User: How can a nanobody grip a surface where acidic and basic side chains lie among exposed aromatic rings? The target is a Spy/CpxP family protein refolding chaperone from the Vibrio harveyi group.

Target: MKRYFFTLLLSLANYQALADTPNNLPTQPTQTQNAPKPFGLDDINDSQLKKMANIRKQYMTQMNAKQPAIEDIQKDTKEWETLLKAPSFDEAKARVFLQKMANQQLEIELLQAKADNATYNVLTQKQKDVLAKRRQENK

Starting nanobody: QVQLVESGGGLVRTGGSLRLSCAASGSIYSMVETKWYRQAPGLQREWIATITSDGSVKYASSVEGRFTGSRENEETVYLYLNNLEPEDTAVYYCEVELPKRILDYWGQGTQVTVSS

Modelled complex:
Amino acid sequence: MKRYFFTLLLSLANYQALADTPNNLPTQPTQTQNAPKPFGLDDINDSQLKKMANIRKQYMTQMNAKQPAIEDIQKDTKEWETLLKAPSFDEAKARVFLQKMANQQLEIELLQAKADNATYNVLTQKQKDVLAKRRQENK
Amino acid sequence: QVQLVESGGGLVRTGGSLRLSCAASGSIYSMVETKWYRQAPGLQREWIATITSDGSVKYASSVEGRFTGSRENEETVYLYLNNLEPEDTAVYYCEVELPKRILDYWGQGTQVTVSS
């Protein structure tokens, strides 16, 4: 029971985070000339940067196409609340709803994994070794 | 897409204090680990602190006792810089590890300048 509720809360939080989607981030400071190259790798060259930008554009377009509309997220959230507040629990309807949420999360995570794989394989072996070393250091 | 924003830098006098923040946006996952680095012009980047998801913090000896890291929530960490000295002048960066990712994300940096 605790694992089920914990998993459900995490899934709902992820779904509701999608609903909070205009990007309201502060404007980047004008100090971009000194920004580190991607992933803190100082030896990334211009050919690698171009490949990474193309990968990001490709997968961002696909992720945006998979993103549910805010109205649909709000509707689904209300349906779930109605189902939980009902005098009797409709397990079949709950299963359909939870499967839909799981499928949406699966598609986004799969696209992210594909993008990570493609981006990682733009790196040289020396660059890959630097990333692995950083993860092991200073723990 | 994940975007990291460091903020809270500025100009302070020797002995002053600043609070830096590192905030992740566009992620549906909480930070697993946040590392702080700094880099002064012409020098190599220096690791200064690691904040893990359980809130524990490890420091480089050069800043231990003066700097304090803390986790605000799933998406934001702070680095408190106390008793600042001119040698602490640098651009400060955060690097964030997210769950299920093999590439760690870096912000653009925030400038800290300590005058005498």
């Amino acid at each position: 029971m605790k694992r089920y509720f914990f998993t459900l809360l995490l899934s709902l939080a992820n779904y509701q985070a999608l609903a909070d989607t205009p990007n309201n981030l502060p404007t980047q400071p004008t100090q971009t000339q000194n920004a580190p190259k991607p992933f803190g790798l100082d030896d990334i060259n211009d050919s690698q940067l171009k490949k990474m930008a193309n990968i990001r554009k490709q997968y961002m377009t696909q992720m945006n196409a998979k993103q549910p509309a805010i109205e649909d997220i709000q509707k689904d959230t209300k349906e779930w609340e109605t189902l939980l507040k009902a005098p009797s629990f409709d397990e079949a309807k709950a299963r359909v709803f939870l499967q839909k949420m799981a499928n949406q999360q699966l598609e986004i995570e799969l696209l992210q994994a594909k993008a990570d794989n493609a981006t990682y394989n733009v790196l040289t072996q020396k660059q890959k070794d630097v990333l692995a070393k950083r993860r092991q250091e200073n723990k | 897409q994940v975007q990291l924003v460091e903020s809270g830098g500025g100009l302070v006098r020797t002995g002053g204090s600043l609070r830096l923040s590192c905030a992740a946006s566009g992620s549906i996952y909480s930070m697993v680990e946040t590392k702080w680095y700094r880099q002064a012009p012409g020098l190599q980047r220096e690791w200064i602190a690691t904040i893990t998801s359980d809130g524990s913090v490890k420091y480089a000896s050069s800043v231990e006792g003066r700097f304090t890291g803390s986790r605000e929530n799933e998406e934001t960490v702070y680095l408190y810089l106390n008793n600042l000295e001119p040698e602490d002048t640098a651009v400060y960066y955060c690097e964030v590890e997210l769950p299920k990712r093999i590439l760690d994300y870096w912000g653009q940096g925030t400038q800290v300048t300590v005058s005498s």

Model: It must complement both kinds of charge while covering the nonpolar surface. Initially, its CDR3 loop meets target Glu109, Asp116, Arg135, Phe39 and Tyr120, with each chain numbered sequentially rather than by antibody convention. All structures and binding effects here are computed, not measured.

User: What do Ile28Arg and Lys35Arg in CDR1 do?

Model: The design is predicted to bind better and becomes the incumbent, the base for further substitutions. Arg28 loses isoleucine's contact with target Asn14. Arg35 trades lysine's hydrogen bonds to the target backbone for packing against target Arg135, despite their like charges. The pose shifts, bringing binder Ile102 against target Asp116. Added packing may explain the gain, but neither substitution can be credited alone.

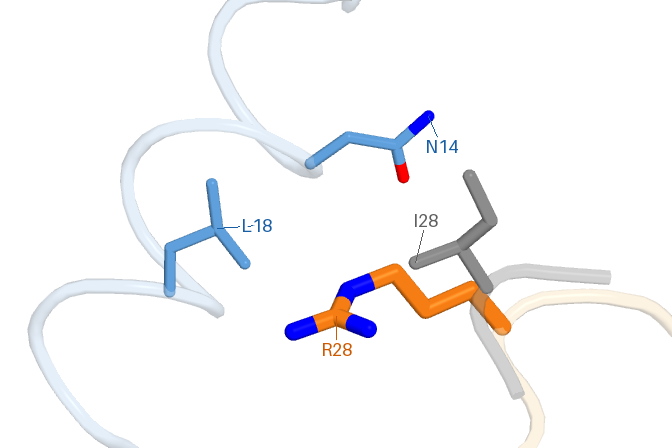
Ile28Arg near target Asn14 and Leu18, with the old side chain gray, the new one orange and target residues blue. These views use one predicted model apiece and draw its polar contacts as dashes; the text counts only contacts that most of the models share.

User: And Glu97Arg with Lys100Thr in CDR3?

Model: This pair is predicted to bind worse. Binder Glu97 loses its salt bridge to target Arg135, and Lys100 its bridge to target Glu109. The new arginine sits near target Arg135 and Lys139, probably replacing attraction with repulsion.

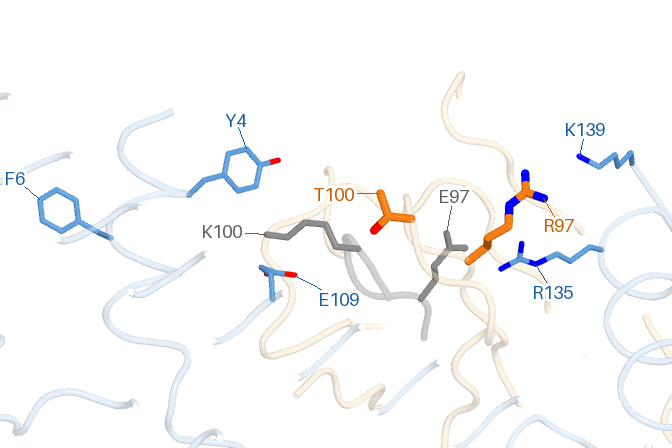
Glu97Arg and Lys100Thr with target Glu109, Arg135 and Lys139.

User: What about Ile102Glu and Asp104Tyr, also in CDR3?

Model: Predicted binding is far worse. In the incumbent, Ile102 rests against target Asp116 and Tyr120, while Asp104 pairs with target Arg135. The variant cannot be placed reliably, but putting an acid beside an acid and removing a salt bridge are both plausible costs.

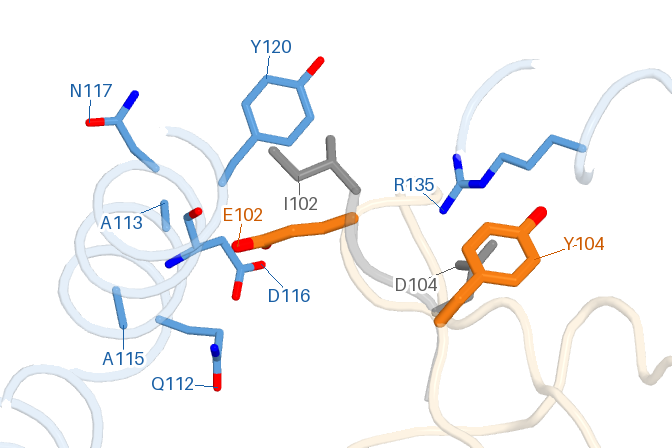
Ile102Glu and Asp104Tyr laid onto the incumbent's pose, with target Asp116, Tyr120 and Arg135.

User: How does Lys58Glu in CDR2 fare with Ile102Tyr?

Model: It is predicted to bind far worse, with no dependable pose. Binder Lys58 lies against target Asn138 and Lys139, at the chain's end. Reversing its charge may disturb that contact, or tyrosine may be too bulky for the space binder Ile102 occupies.

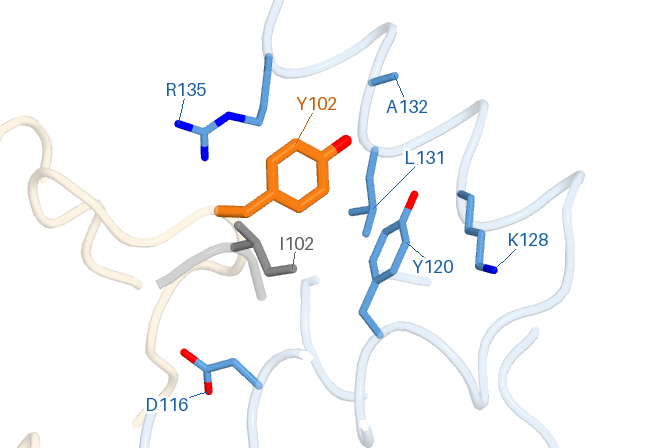
Ile102Tyr with target Asp116, Tyr120 and Leu131.

User: What happens with Tyr29Ser and Arg35Tyr in CDR1?

Model: The nanobody is predicted to bind worse. Its Tyr29 only grazes the target, and serine makes no lasting contact. Tyr35 leaves target Arg135 for Asn138. As the pose moves, binder Arg101 loses its backbone hydrogen bond to target Arg135 and binder Tyr105 leaves target Phe39, so the cost may arise partly in CDR3.

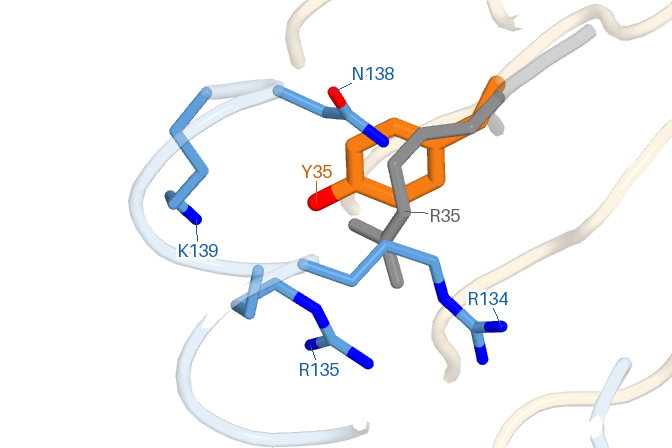
Arg35Tyr with target Arg134, Arg135, Asn138 and Lys139.

User: And Leu103Ile with Asp104Asn in CDR3?

Model: These are predicted to make binding far worse, leaving the pose uncertain. Binder Leu103 nestles among target Phe39, Thr119 and Tyr120. Isoleucine branches closer to the backbone and may fit poorly there, while asparagine removes the charge facing target Arg135.

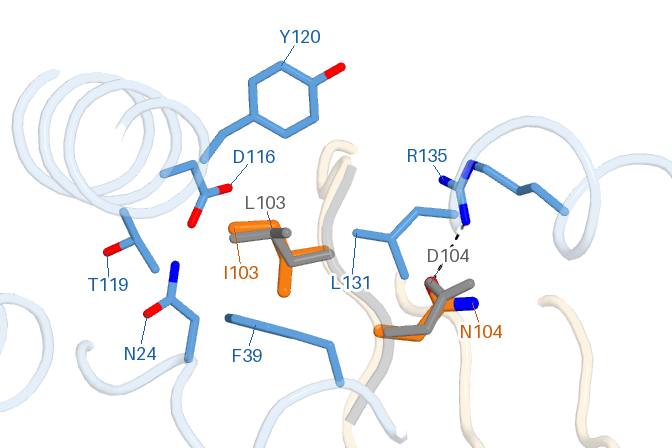
Leu103Ile and Asp104Asn with target Phe39, Thr119, Tyr120 and Arg135.

User: What if Leu103Arg accompanies Asp104Asn instead?

Model: That design is also predicted to bind far worse, and no trustworthy pose emerges. Arginine would bring a charge into leucine's largely aromatic surroundings, which is usually costly. Since both designs share Asp104Asn, the effect of position 103 remains unseparated.

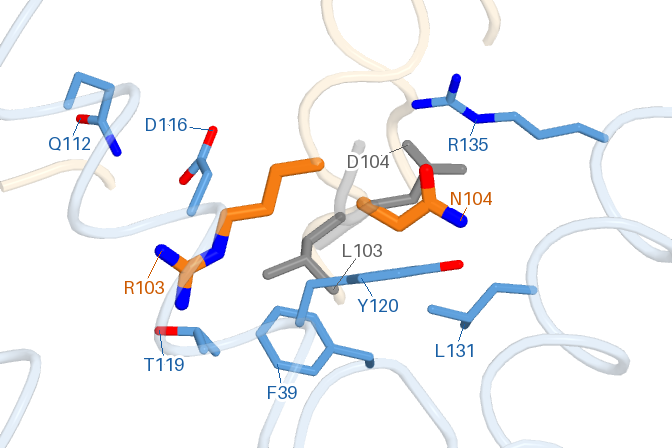
Leu103Arg and Asp104Asn laid onto the incumbent's pose, with target Phe39, Tyr120 and Arg135.

User: How about Glu95Lys and Asp104Glu in CDR3?

Model: Far worse binding is predicted, without a settled pose. The incumbent's Glu95 and Asp104 form salt bridges with target Arg134 and Arg135, respectively. Lysine would confront a like charge, while glutamate keeps the negative charge but may carry it too far out.

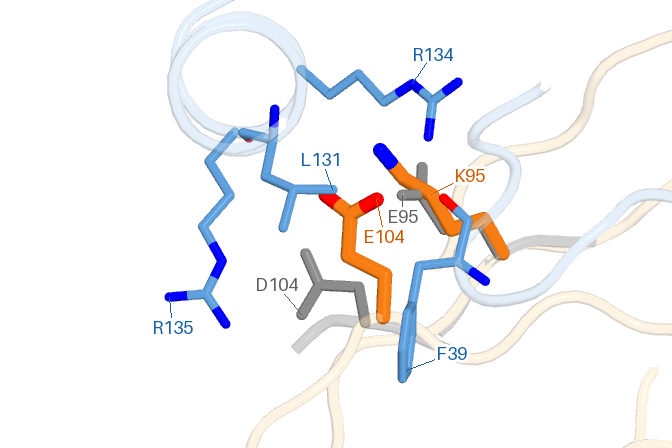
Glu95Lys and Asp104Glu with target Arg134 and Arg135.

User: What about Met31Ile in CDR1 with Tyr105Phe in CDR3?

Model: This design is predicted to bind better and takes over as incumbent. Neither side chain at binder position 31 touches the target steadily. Without its hydroxyl, the ring at 105 leaves target Phe39 and merely brushes target Asp20 through Asn23. Binder Arg28 reaches target Asn14 in the shifted pose, but other contacts disappear, so the interface offers no clear explanation.

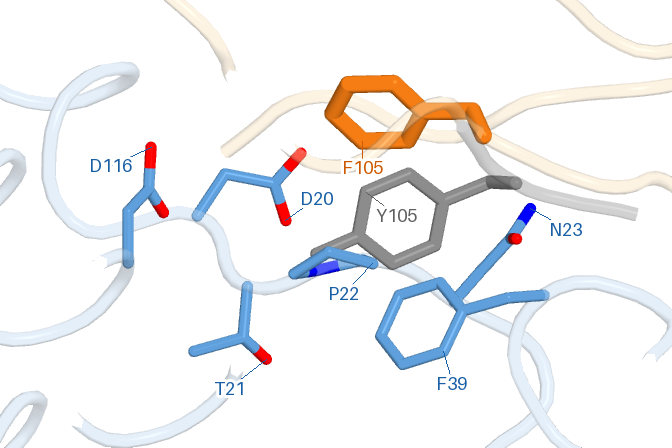
Tyr105Phe with target Asp20 through Asn23 and Phe39.

User: And Gly26Val in CDR1 with Thr52Ser in CDR2?

Model: The prediction is far worse binding. Binder Gly26 just skims target Ala17, and neither new residue holds a contact. The pose shifts, and binder Arg35 and Glu95 both lose their hold on target Arg134. Glycine may permit a loop shape that valine resists.

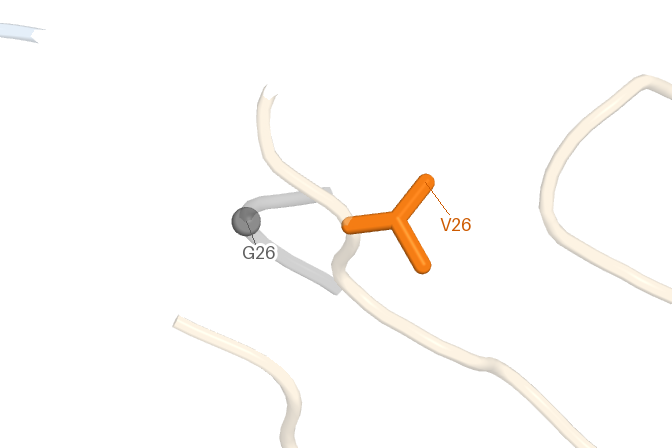
Gly26Val, with the old binder laid onto the new pose and no target residue near enough to draw.

User: What does Thr52Ser do alongside Pro99Lys in CDR3?

Model: Together they give a design predicted to bind better, the new incumbent. Neither position contacts the target steadily, before or after. Replacing proline may let CDR3 resettle: binder Ile102 and Phe105 now meet target Asp116 and Phe39, although binder Glu95 loses its salt bridge. Serine's presence here also points to Gly26Val as the likelier cause of the preceding loss.

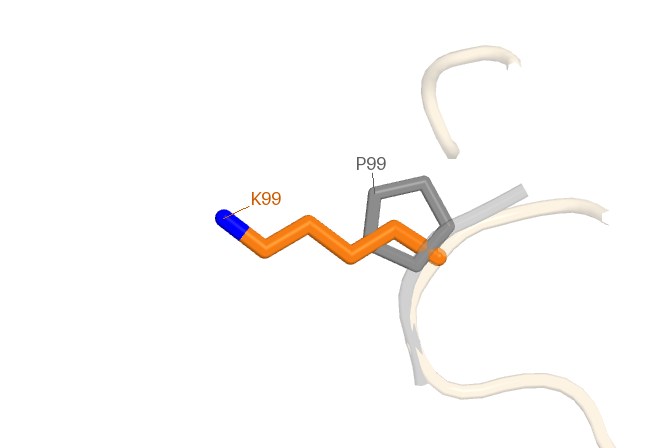
Pro99Lys, with no target residue near enough to draw.

User: What about the reversions Arg28Ile and Phe105Tyr?

Model: Predicted binding is essentially unchanged, so the incumbent stays. Binder position 28 exchanges contacts with target Gln105 and Ile108 for packing against target Glu109, and either ring at 105 rests on target Phe39. Both positions seem to tolerate these alternatives, unless the effects cancel.

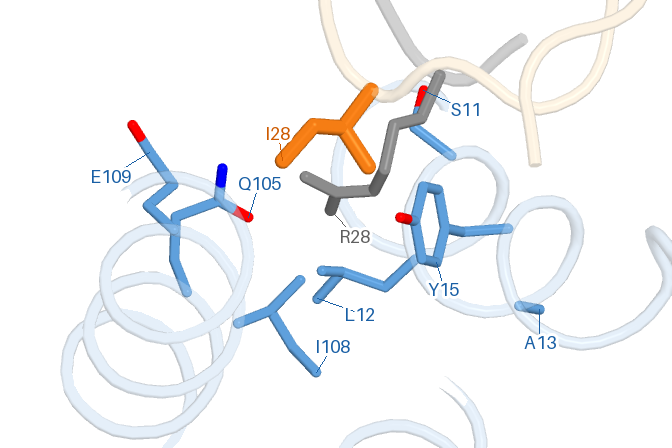
Arg28Ile with target Gln105, Ile108 and Glu109.

User: How do Arg101Leu and Asp104Gly in CDR3 fare?

Model: The design is predicted to bind far worse and has no reliable placement. Binder Arg101 lies along target Gln112 and pairs with target Asp116, while binder Asp104 pairs with target Arg135. Neither replacement can form a salt bridge, and glycine may also loosen the loop.

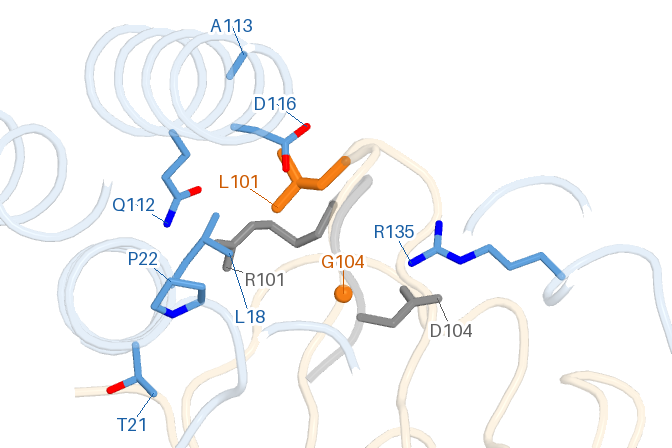
Arg101Leu and Asp104Gly with target Gln112, Asp116 and Arg135.

User: And Tyr29Trp with Arg35Thr in CDR1?

Model: Binding is predicted to be far worse, with the pose unresolved. The incumbent's Tyr29 touches target Gln112, and its Arg35 lies against target Arg134 and Arg135. Threonine probably lacks that reach, and tryptophan may crowd its neighbours.

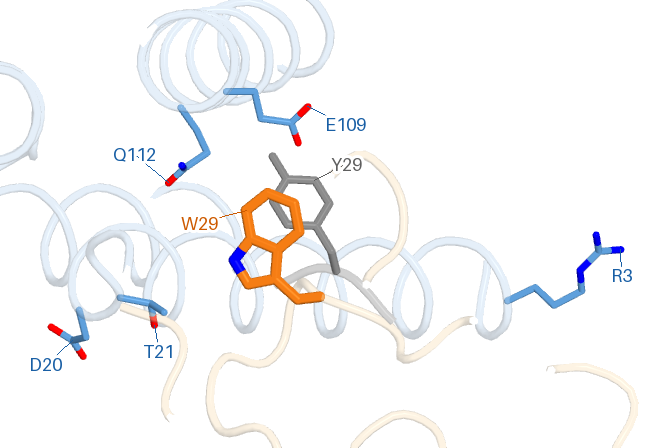
Tyr29Trp with target Glu109 and Gln112.

User: What follows from Asp104Asn and Phe105Asn in CDR3?

Model: This variant is predicted to bind worse. The salt bridge from position 104 to target Arg135 becomes a hydrogen bond, and position 105 loses its packing against target Phe39. A pose survives with Asn104, hinting that replacing binder Leu103 added to the earlier, larger losses, though the incumbent has since changed.

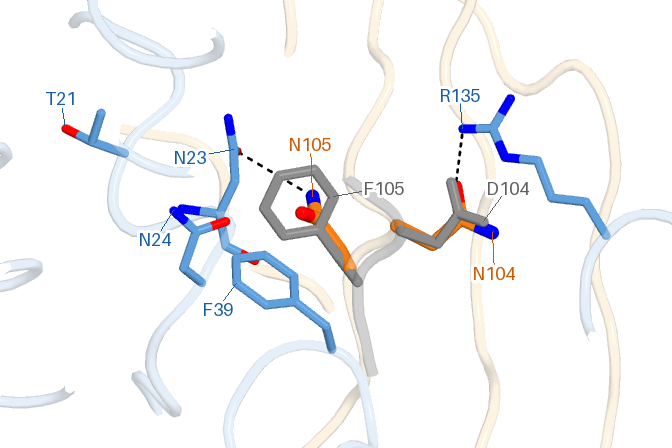
Asp104Asn and Phe105Asn with target Asn23, Phe39 and Arg135.

User: What about Glu95Trp and Glu97Tyr in CDR3?

Model: Worse binding is predicted. Binder Trp95 covers target Arg134 and Arg135, where glutamate had scarcely made contact. Binder Tyr97 still touches Arg135 but cannot keep the salt bridge, and framework Arg45 loses its own bridge to target Asp42. Aromatic packing apparently does not repay the lost charge pairs.

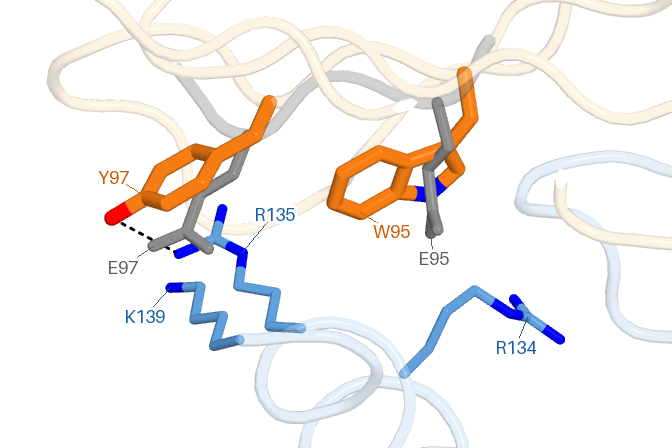
Glu95Trp and Glu97Tyr with target Arg134, Arg135 and Lys139.

User: Which design is best overall?

Model: The incumbent carrying Ile28Arg, Met31Ile, Lys35Arg, Thr52Ser, Pro99Lys and Tyr105Phe. It is predicted to bind far better than the starting nanobody, with a confidently modelled interface.

Final sequence: QVQLVESGGGLVRTGGSLRLSCAASGSRYSIVETRWYRQAPGLQREWIATISSDGSVKYASSVEGRFTGSRENEETVYLYLNNLEPEDTAVYYCEVELKKRILDFWGQGTQVTVSS

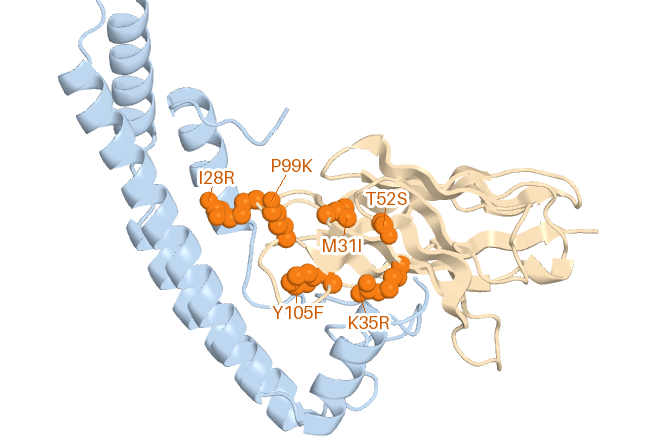
The final complex, with the target pale blue, the binder pale orange and the substituted side chains as orange spheres.

User: What does this target want from a binder?

Model: The predictions favor a CDR3 that matches charges locally: binder Glu97 and Asp104 against target Arg135, and binder Lys100 and Arg101 against target Glu109 and Asp116. Beside these, binder Ile102, Leu103, an aromatic ring at 105 and Trp106 cover the target's Phe39 and Tyr120 region. Outside CDR3, they favor a long arginine at binder position 35, while binder Glu33 and Arg45 retain salt bridges to target Lys139 and Asp42.

They disfavor removing those CDR3 charges, putting charge at binder 102 or 103, and probably replacing binder Gly26 with a branched residue. Every design altering binder Asp104 is predicted to bind worse, even with glutamate there. Because the substitutions come in pairs, each single-position preference remains an inference.